Fitting a minibinder to Bacillus DNA polymerase III subunit gamma and tau

We begin with a 94-residue minibinder that lies along a strand of its target, a sequence from Bacillus DNA polymerase III subunit gamma and tau.

Here is the target: MNINENLKIIGRIGTGKTTILKELATKLDNVMVLDFIGEYEDLKELFEGDKLNVINLCNRTCPKVELSKEIIDLAKQHDFVIIDETFYLFAEEVKEFLSFLQQMKEANTKVIASFQTLPPIEIDIEFPQFIMLNQ

And here is the starting design: SFEGETPEERRRRFRRARRRLRRLSRRLRRVLEESEEDSEEALEELDEIIEELIEVLREAFGFKVIAIFAKSTKSKANVIRQLLAQGFRLANLA

Co-folded model of the target and the binder:
């Protein structure tokens, strides 16, 4: 699989999105994972150093999840950013997530993001490659 | 590639895409109304619609479908509906 543009993975709960994202996290180099579901801790134990960096954002108490400047700056140092359950980043404010995507583009960082359904059109156009999972 | 395309050429490309999407939408409805669920004929027809949708998304909007995972008539129909919705939304951005 050749990932040279932002990639969206679309599928409802239980269709295998996390499985695919974990495979990508292990096969790609220089990856940061924004883990909103708490399912990537096993990969932390298998991979060390700069190959894979997992940021566990699960169980945040704020309904709106805002990425700190420190997390965004760290993401810019990676070739790929994987986001599992992207809804947490755009649920209340699409503009903030679009700003994040623009910063990733400026850093030449590709975003690989999961969605349960097609996202709002402003986000959708930023992911010209996609995988669609359906039962 | 859309490099060097004029606004009028873009409008024509989007109009052609909308026409193809409408034909495929009608074709989907016909297959679901006239074919036996999960028959080899129905599944093959739905796969042909999916292949055409992939081409429309690539040719009109530059979108690349990497993979689609759907086996039944119901799941293939759901994929087709989602791809049609995406195509119409993209065509309306112009």
């Amino acid at each position: 699989m050749n990932i040279n543009e932002n990639l969206k993975i679309i599928g409802r709960i239980g269709t295998g999105k996390t499985t695919i994202l974990k495979e990508l996290a292990t096969k790609l180099d220089n990856v940061m994972v924004l883990d909103f579901i708490g399912e990537y801790e096993d990969l932390k134990e298998l991979f060390e150093g700069d190959k894979l960096n997992v940021i566990n954002l699960c169980n945040r108490t704020c309904p709106k999840v805002e990425l700190s400047k420190e997390i965004i700056d760290l993401a810019k140092q990676h070739d790929f950013v994987i986001i599992d359950e992207t809804f947490y980043l755009f649920a209340e404010e699409v503009k903030e997530f679009l700003s994040f995507l623009q910063q990733m583009k400026e850093a030449n960082t590709k975003v690989i993001a999961s969605f349960q359904t097609l996202p709002p059109i402003e986000i959708d156009i930023e992911f010209p490659q996609f995988i669609m999972l359906n039962q | 590639s859309f490099e060097g395309e004029t606004p009028e050429e873009r409008r024509r490309r989007f109009r052609r895409a909308r026409r193809r999407l409408r034909r495929l939408s009608r074709r989907l409805r016909r297959v679901l109304e006239e074919s036996e669920e999960d028959s080899e004929e129905a599944l093959e027809e739905l796969d042909e619609i999916i292949e055409e949708l992939i081409e429309v998304l690539r040719e009109a909007f530059g979108f690349k479908v990497i993979a689609i995972f759907a086996k039944s008539t119901k799941s293939k129909a759901n994929v087709i509906r989602q791809l049609l919705a995406q195509g119409f939304r993209l065509a309306n951005l112009a």

Every structure and binding effect we discuss is computed, not measured.

Binder residues 64 to 69 form backbone hydrogen bonds with the target's Pro128, Phe130, Met132 and Asn134. Alongside, the binder's third helix rests against Met132 and reaches the target's Leu118, Ile121 and Asp124. Each step mutates the best design so far, which we call the template.

1. Predicted binding of the target after K64T improves. Threonine makes the same backbone hydrogen bonds to the target's Pro128 and Phe130 as lysine, while target Met132 exchanges a contact with binder Val79 for one with Ile68. These contacts don't readily explain the gain, though threonine's liking for an extended backbone may help. Thr64 joins the template.

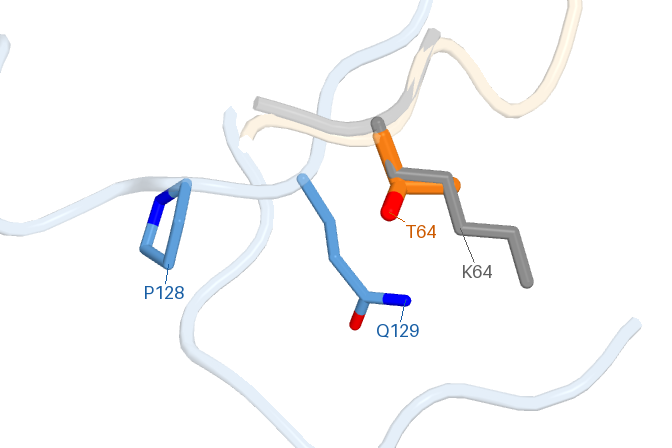
K64T beside target Pro128 and Gln129, with the old side chain in gray, the new one in orange and the target's residues in blue. In every panel, a dashed line is a polar contact in that particular model; a bond that most other predictions lack is treated as absent in the text.

2. The bottom line on V65Y is improved binding in the prediction. Both side chains lie against the target's Phe130 from the loop leading into the binder's strand. Nearby, binder Ile66 gains target Leu7, although it and Leu57 lose Phe130. An aromatic partner may suit that ring, or removing valine may let the loop settle. We carry Tyr65 forward.

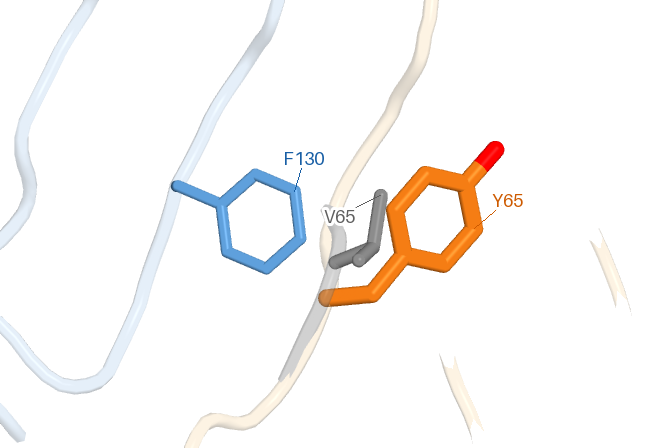
V65Y beside the target's Phe130.

3. At a glance, A67G seems to hurt modelled binding. This strand position keeps its backbone hydrogen bond to the target's Met132, but binder Phe63 loses touch with target Ile125. Glycine makes a backbone more flexible, which plausibly makes this strand costlier to hold in place. Ala67 stays.

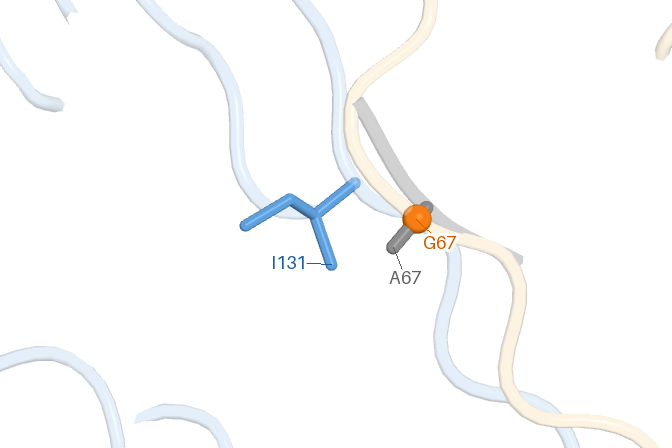
A67G beside the target's Ile131.

4. With Y65A and I66L in place, predicted binding rises sharply. Little Ala65 still touches the target's Phe130, and binder Leu57 regains that ring. Leu66 keeps isoleucine's backbone hydrogen bond and its contacts with target Met1, Leu7 and Gln129, giving up Ile131. The loop may now fit more comfortably, but this step cannot divide the credit. Both mutations enter the template.

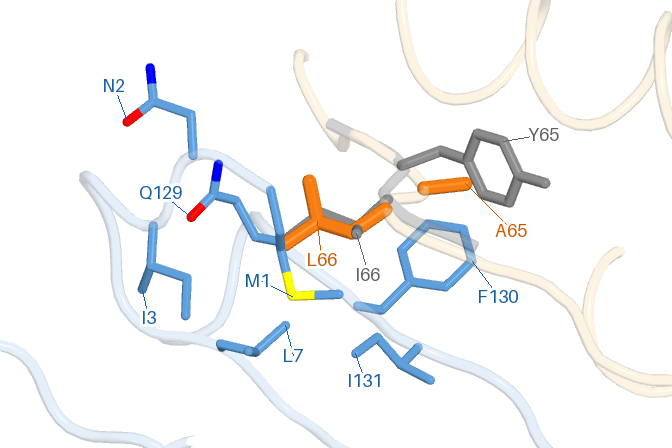
Y65A and I66L among target residues including Met1, Leu7, Gln129, Phe130 and Ile131.

5. For R89V, the computed call is weaker binding than the template's. From the third helix, arginine forms a salt bridge with the target's Asp124, hydrogen-bonds to the backbone of Pro119 and leans on Ile121. Valine keeps only Ile121. Losing that long polar reach is a likely cost, and we keep Arg89.

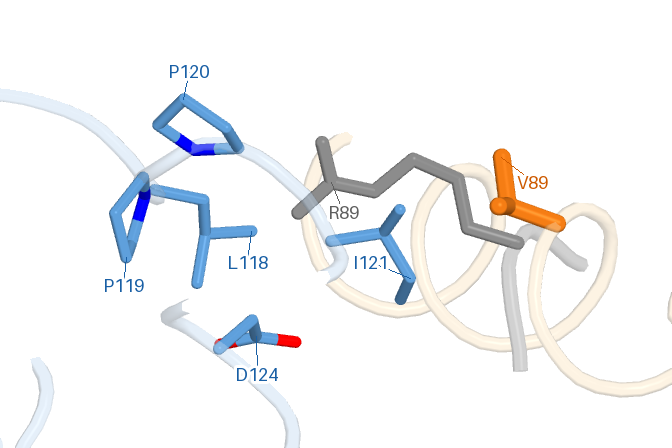
R89V with target residues including Pro119, Ile121 and Asp124.

6. The F69Q variant's predicted binding parallels the template's. Glutamine gives up the ring's contact with target Ile131 but retains Leu133 and the backbone hydrogen bonds to Met132 and Asn134. That suggests backbone pairing matters more than an aromatic ring at this strand position. The template is unchanged.

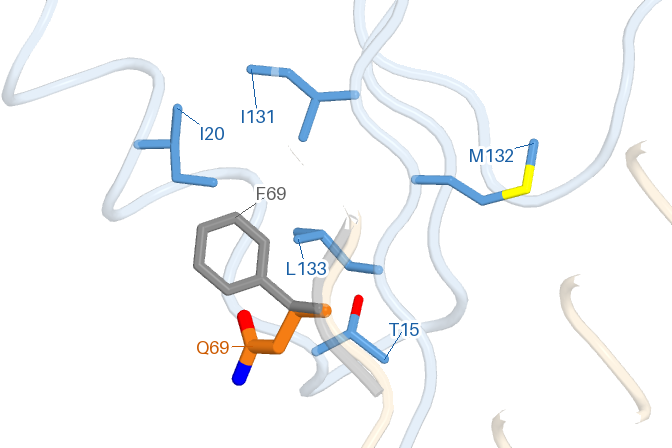
F69Q with target residues including Ile131, Met132 and Leu133.

7. Modelled binding after F63V remains comparable. In this loop, phenylalanine rests on the target's Ile125 and Pro128, whereas valine meets Phe130 instead. One hydrophobic contact may be standing in for the others. Phe63 stays.

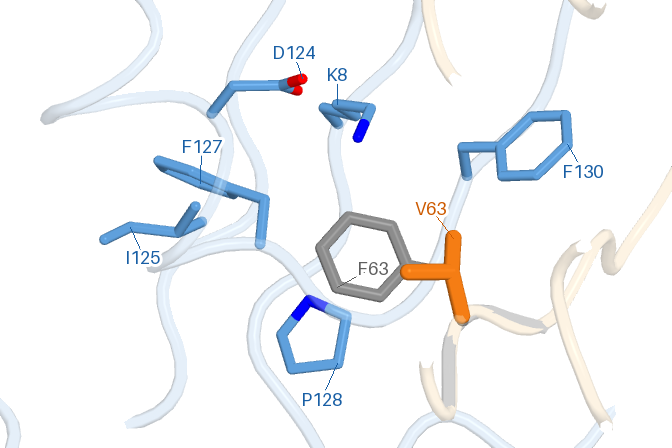
F63V with target residues including Ile125, Pro128 and Phe130.

8. The upshot of L57F is that predicted binding is essentially unaffected. Leucine, on the second helix, sits against the target's Phe130, which the larger ring only grazes. Notice that binder Arg89 loses its links to target Asp124 and Pro119, while Gln86 picks up the Pro119 backbone. So those arginine links may be replaceable, or only part of the story in step 5. We keep Leu57.

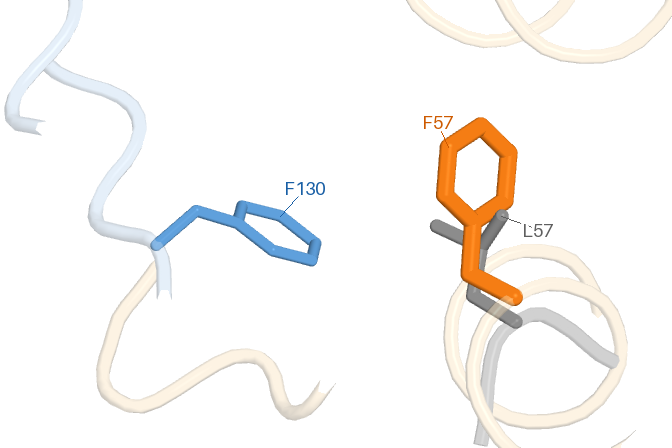
L57F beside the target's Phe130.

9. On a quick look, L83V with Q86Y seems to hurt computed binding badly. Both lie in the third helix. Leu83 covers the target's Phe130 and Met132, while valine scarcely reaches Met132. Tyr86 trades glutamine's hydrogen bond to target Asp124 for one to Lys8, and spreads over Leu118, Asp124 and Phe130. Lost hydrophobic packing could be responsible, as could the bulky ring. Neither mutation is kept.

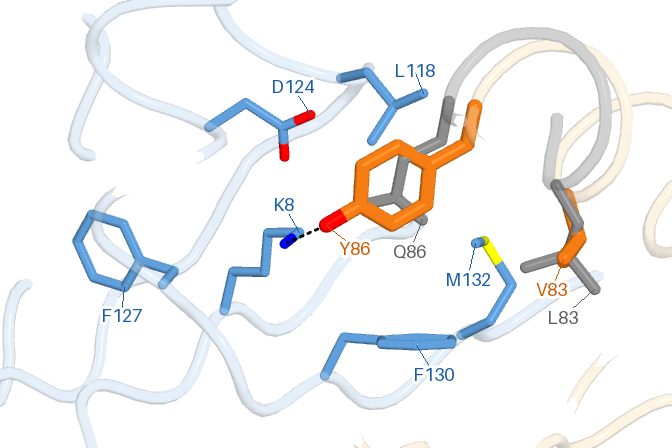
L83V and Q86Y with target residues including Lys8, Asp124, Phe130 and Met132.

10. With Q86E in place, predicted binding stays level. Glutamate still touches the target's Leu118 and gains a salt bridge with Lys8. But it puts a negative charge beside target Asp124, where glutamine offers a hydrogen bond, and binder Arg89 loses its salt bridge. Attraction and repulsion may roughly cancel. Gln86 remains.

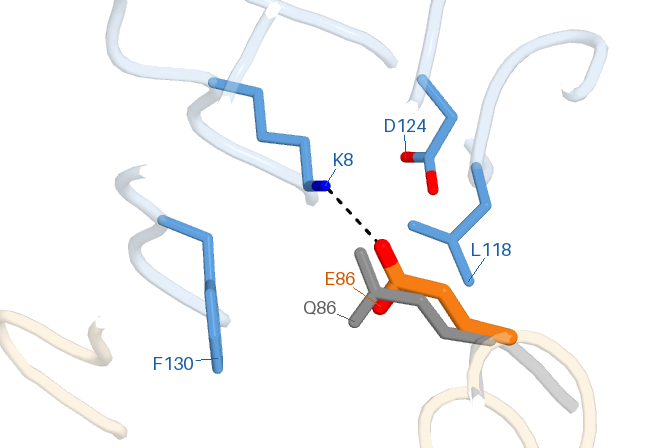
Q86E with the target's Lys8, Leu118, Asp124 and Phe130.

11. For A65V, the call is far weaker predicted binding than the template's. Either residue touches the target's Phe130, but with valine, binder Ser75 and Val79 lose contacts near the target's end. Here position 65 is isolated, and alanine clearly matters. Size alone is a poor explanation, since tyrosine also beats valine in step 2. Perhaps valine's branch, right beside the backbone, fits badly here. Ala65 stays.

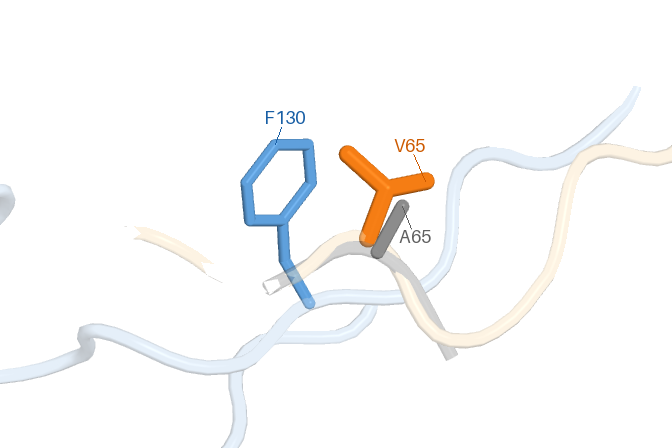
A65V beside the target's Phe130.

12. The variant carrying A65V and L90T falls far short of the template in modelled binding. Val65 again meets the target's Phe130, while position 90, in the third helix, only brushes target Ile121 and Ile125 with either side chain. Valine alone produces a large loss, so we learn little about threonine beyond its failure to rescue the design. We take neither.

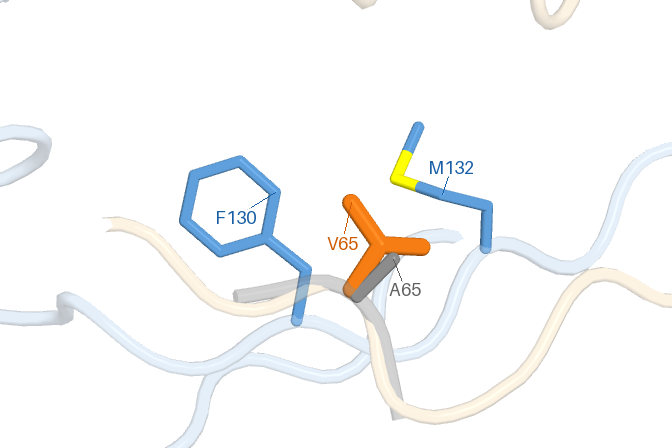
A65V with the target's Phe130 and Met132.

13. After F63I, binding is expected to remain comparable. Like valine before it, isoleucine leaves the target's Ile125 and Pro128 for Phe130, and binder Gln86 switches its hydrogen bond from target Asp124 to Lys8. This loop position appears to accept several hydrophobic shapes. The template keeps Phe63.

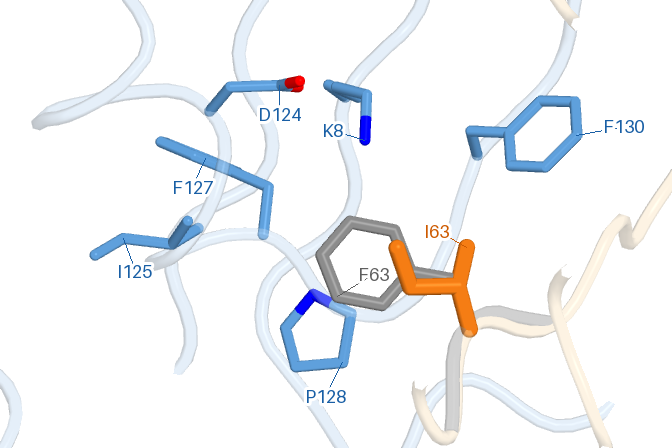
F63I with target residues including Lys8, Ile125, Pro128 and Phe130.

14. The bottom line on Q82L with L83K is poorer predicted binding. Leu82 keeps glutamine's contact with the target's Met132 and adds Leu118. Lys83 still lies across target Phe130 and Met132, but brings a positive charge close to the target's Lys8. That charge on a hydrophobic patch is the likelier culprit, although neither mutation is tested alone. Both are set aside.

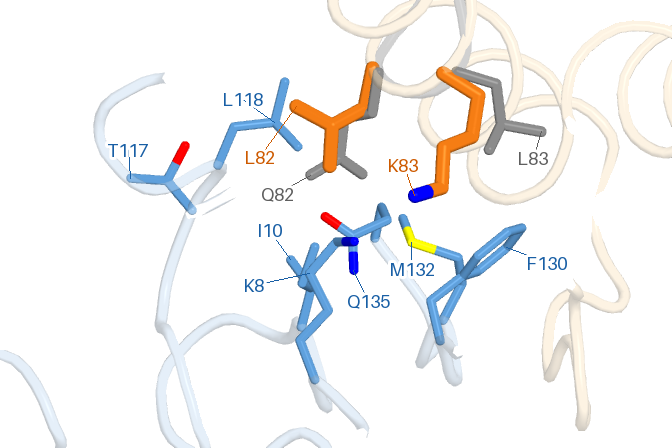
Q82L and L83K with target residues including Lys8, Leu118, Phe130 and Met132.

15. At first sight, A85L seems neutral for computed binding. Alanine hardly reaches the target's Leu118 from the third helix, and leucine makes proper contact. Meanwhile, binder Val79 loses target Met132, and Gln86 swaps its hydrogen bond from target Asp124 to Lys8. Those shifts may offset the added packing. Ala85 stays.

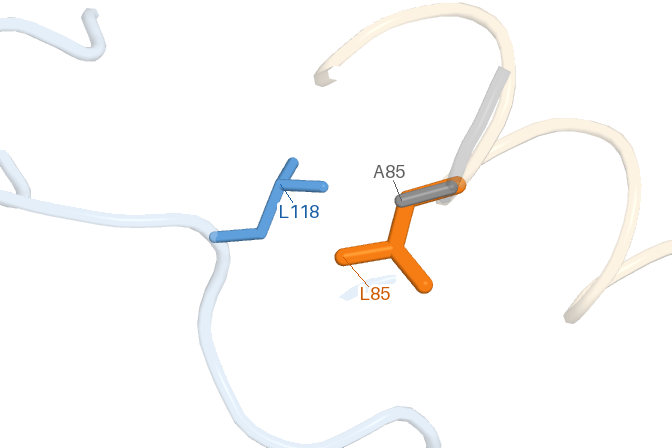
A85L beside the target's Leu118.

16. With A70N in place, predicted binding falls. Alanine, just past the binder's strand, only skims the target's Asn134, and asparagine finds no lasting partner. Contacts from the third helix to target Asn134 and Gln135 also rearrange. The direct contacts don't explain the loss, though a change in loop shape might. We keep Ala70.

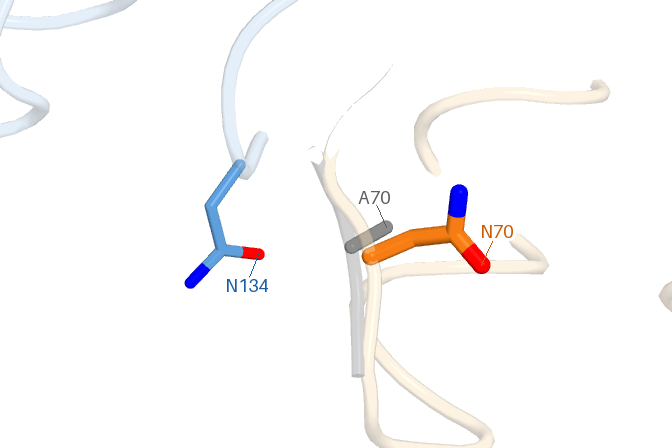
A70N beside the target's Asn134.

The best design overall is therefore the template from step 4, carrying K64T, V65A and I66L relative to the start. It is predicted to bind far better than the starting design, and its interface is modelled with confidence.

Here is its sequence: SFEGETPEERRRRFRRARRRLRRLSRRLRRVLEESEEDSEEALEELDEIIEELIEVLREAFGFTALAIFAKSTKSKANVIRQLLAQGFRLANLA

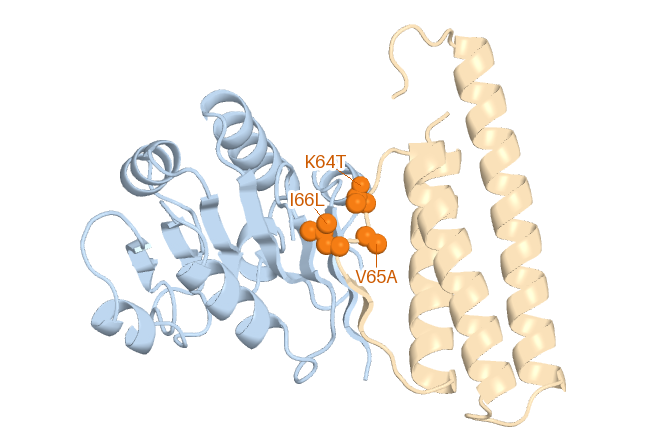
The whole final complex, with the target in pale blue, the binder in pale orange and the side chains changed by K64T, V65A and I66L as orange spheres.

So what does this target want? The predictions favor a binder whose residues 64 to 69 pair, backbone to backbone, with the target from Pro128 to Asn134. Within that stretch they prefer threonine to lysine at 64, alanine to glycine at 67 and, most clearly, alanine to valine at 65, facing target Phe130. Leucine at 66 supplies hydrophobic contact with target Met1 and Leu7, though its own contribution is untested.

On the binder's third helix, the predictions favor a long, positively charged arginine at 89, near target Asp124 and Pro119. They also point toward leucine at 83, covering target Phe130 and Met132, although the evidence against a shorter or charged residue there comes only from paired mutations.

Binder positions 57, 63, 69, 85 and 86 tolerate the single mutations tried, but a new contact there does not by itself buy better predicted binding. What the predictions advise us to avoid is valine at 65 or 89, glycine at 67, asparagine at 70, and the pairings of L83V with Q86Y and Q82L with L83K.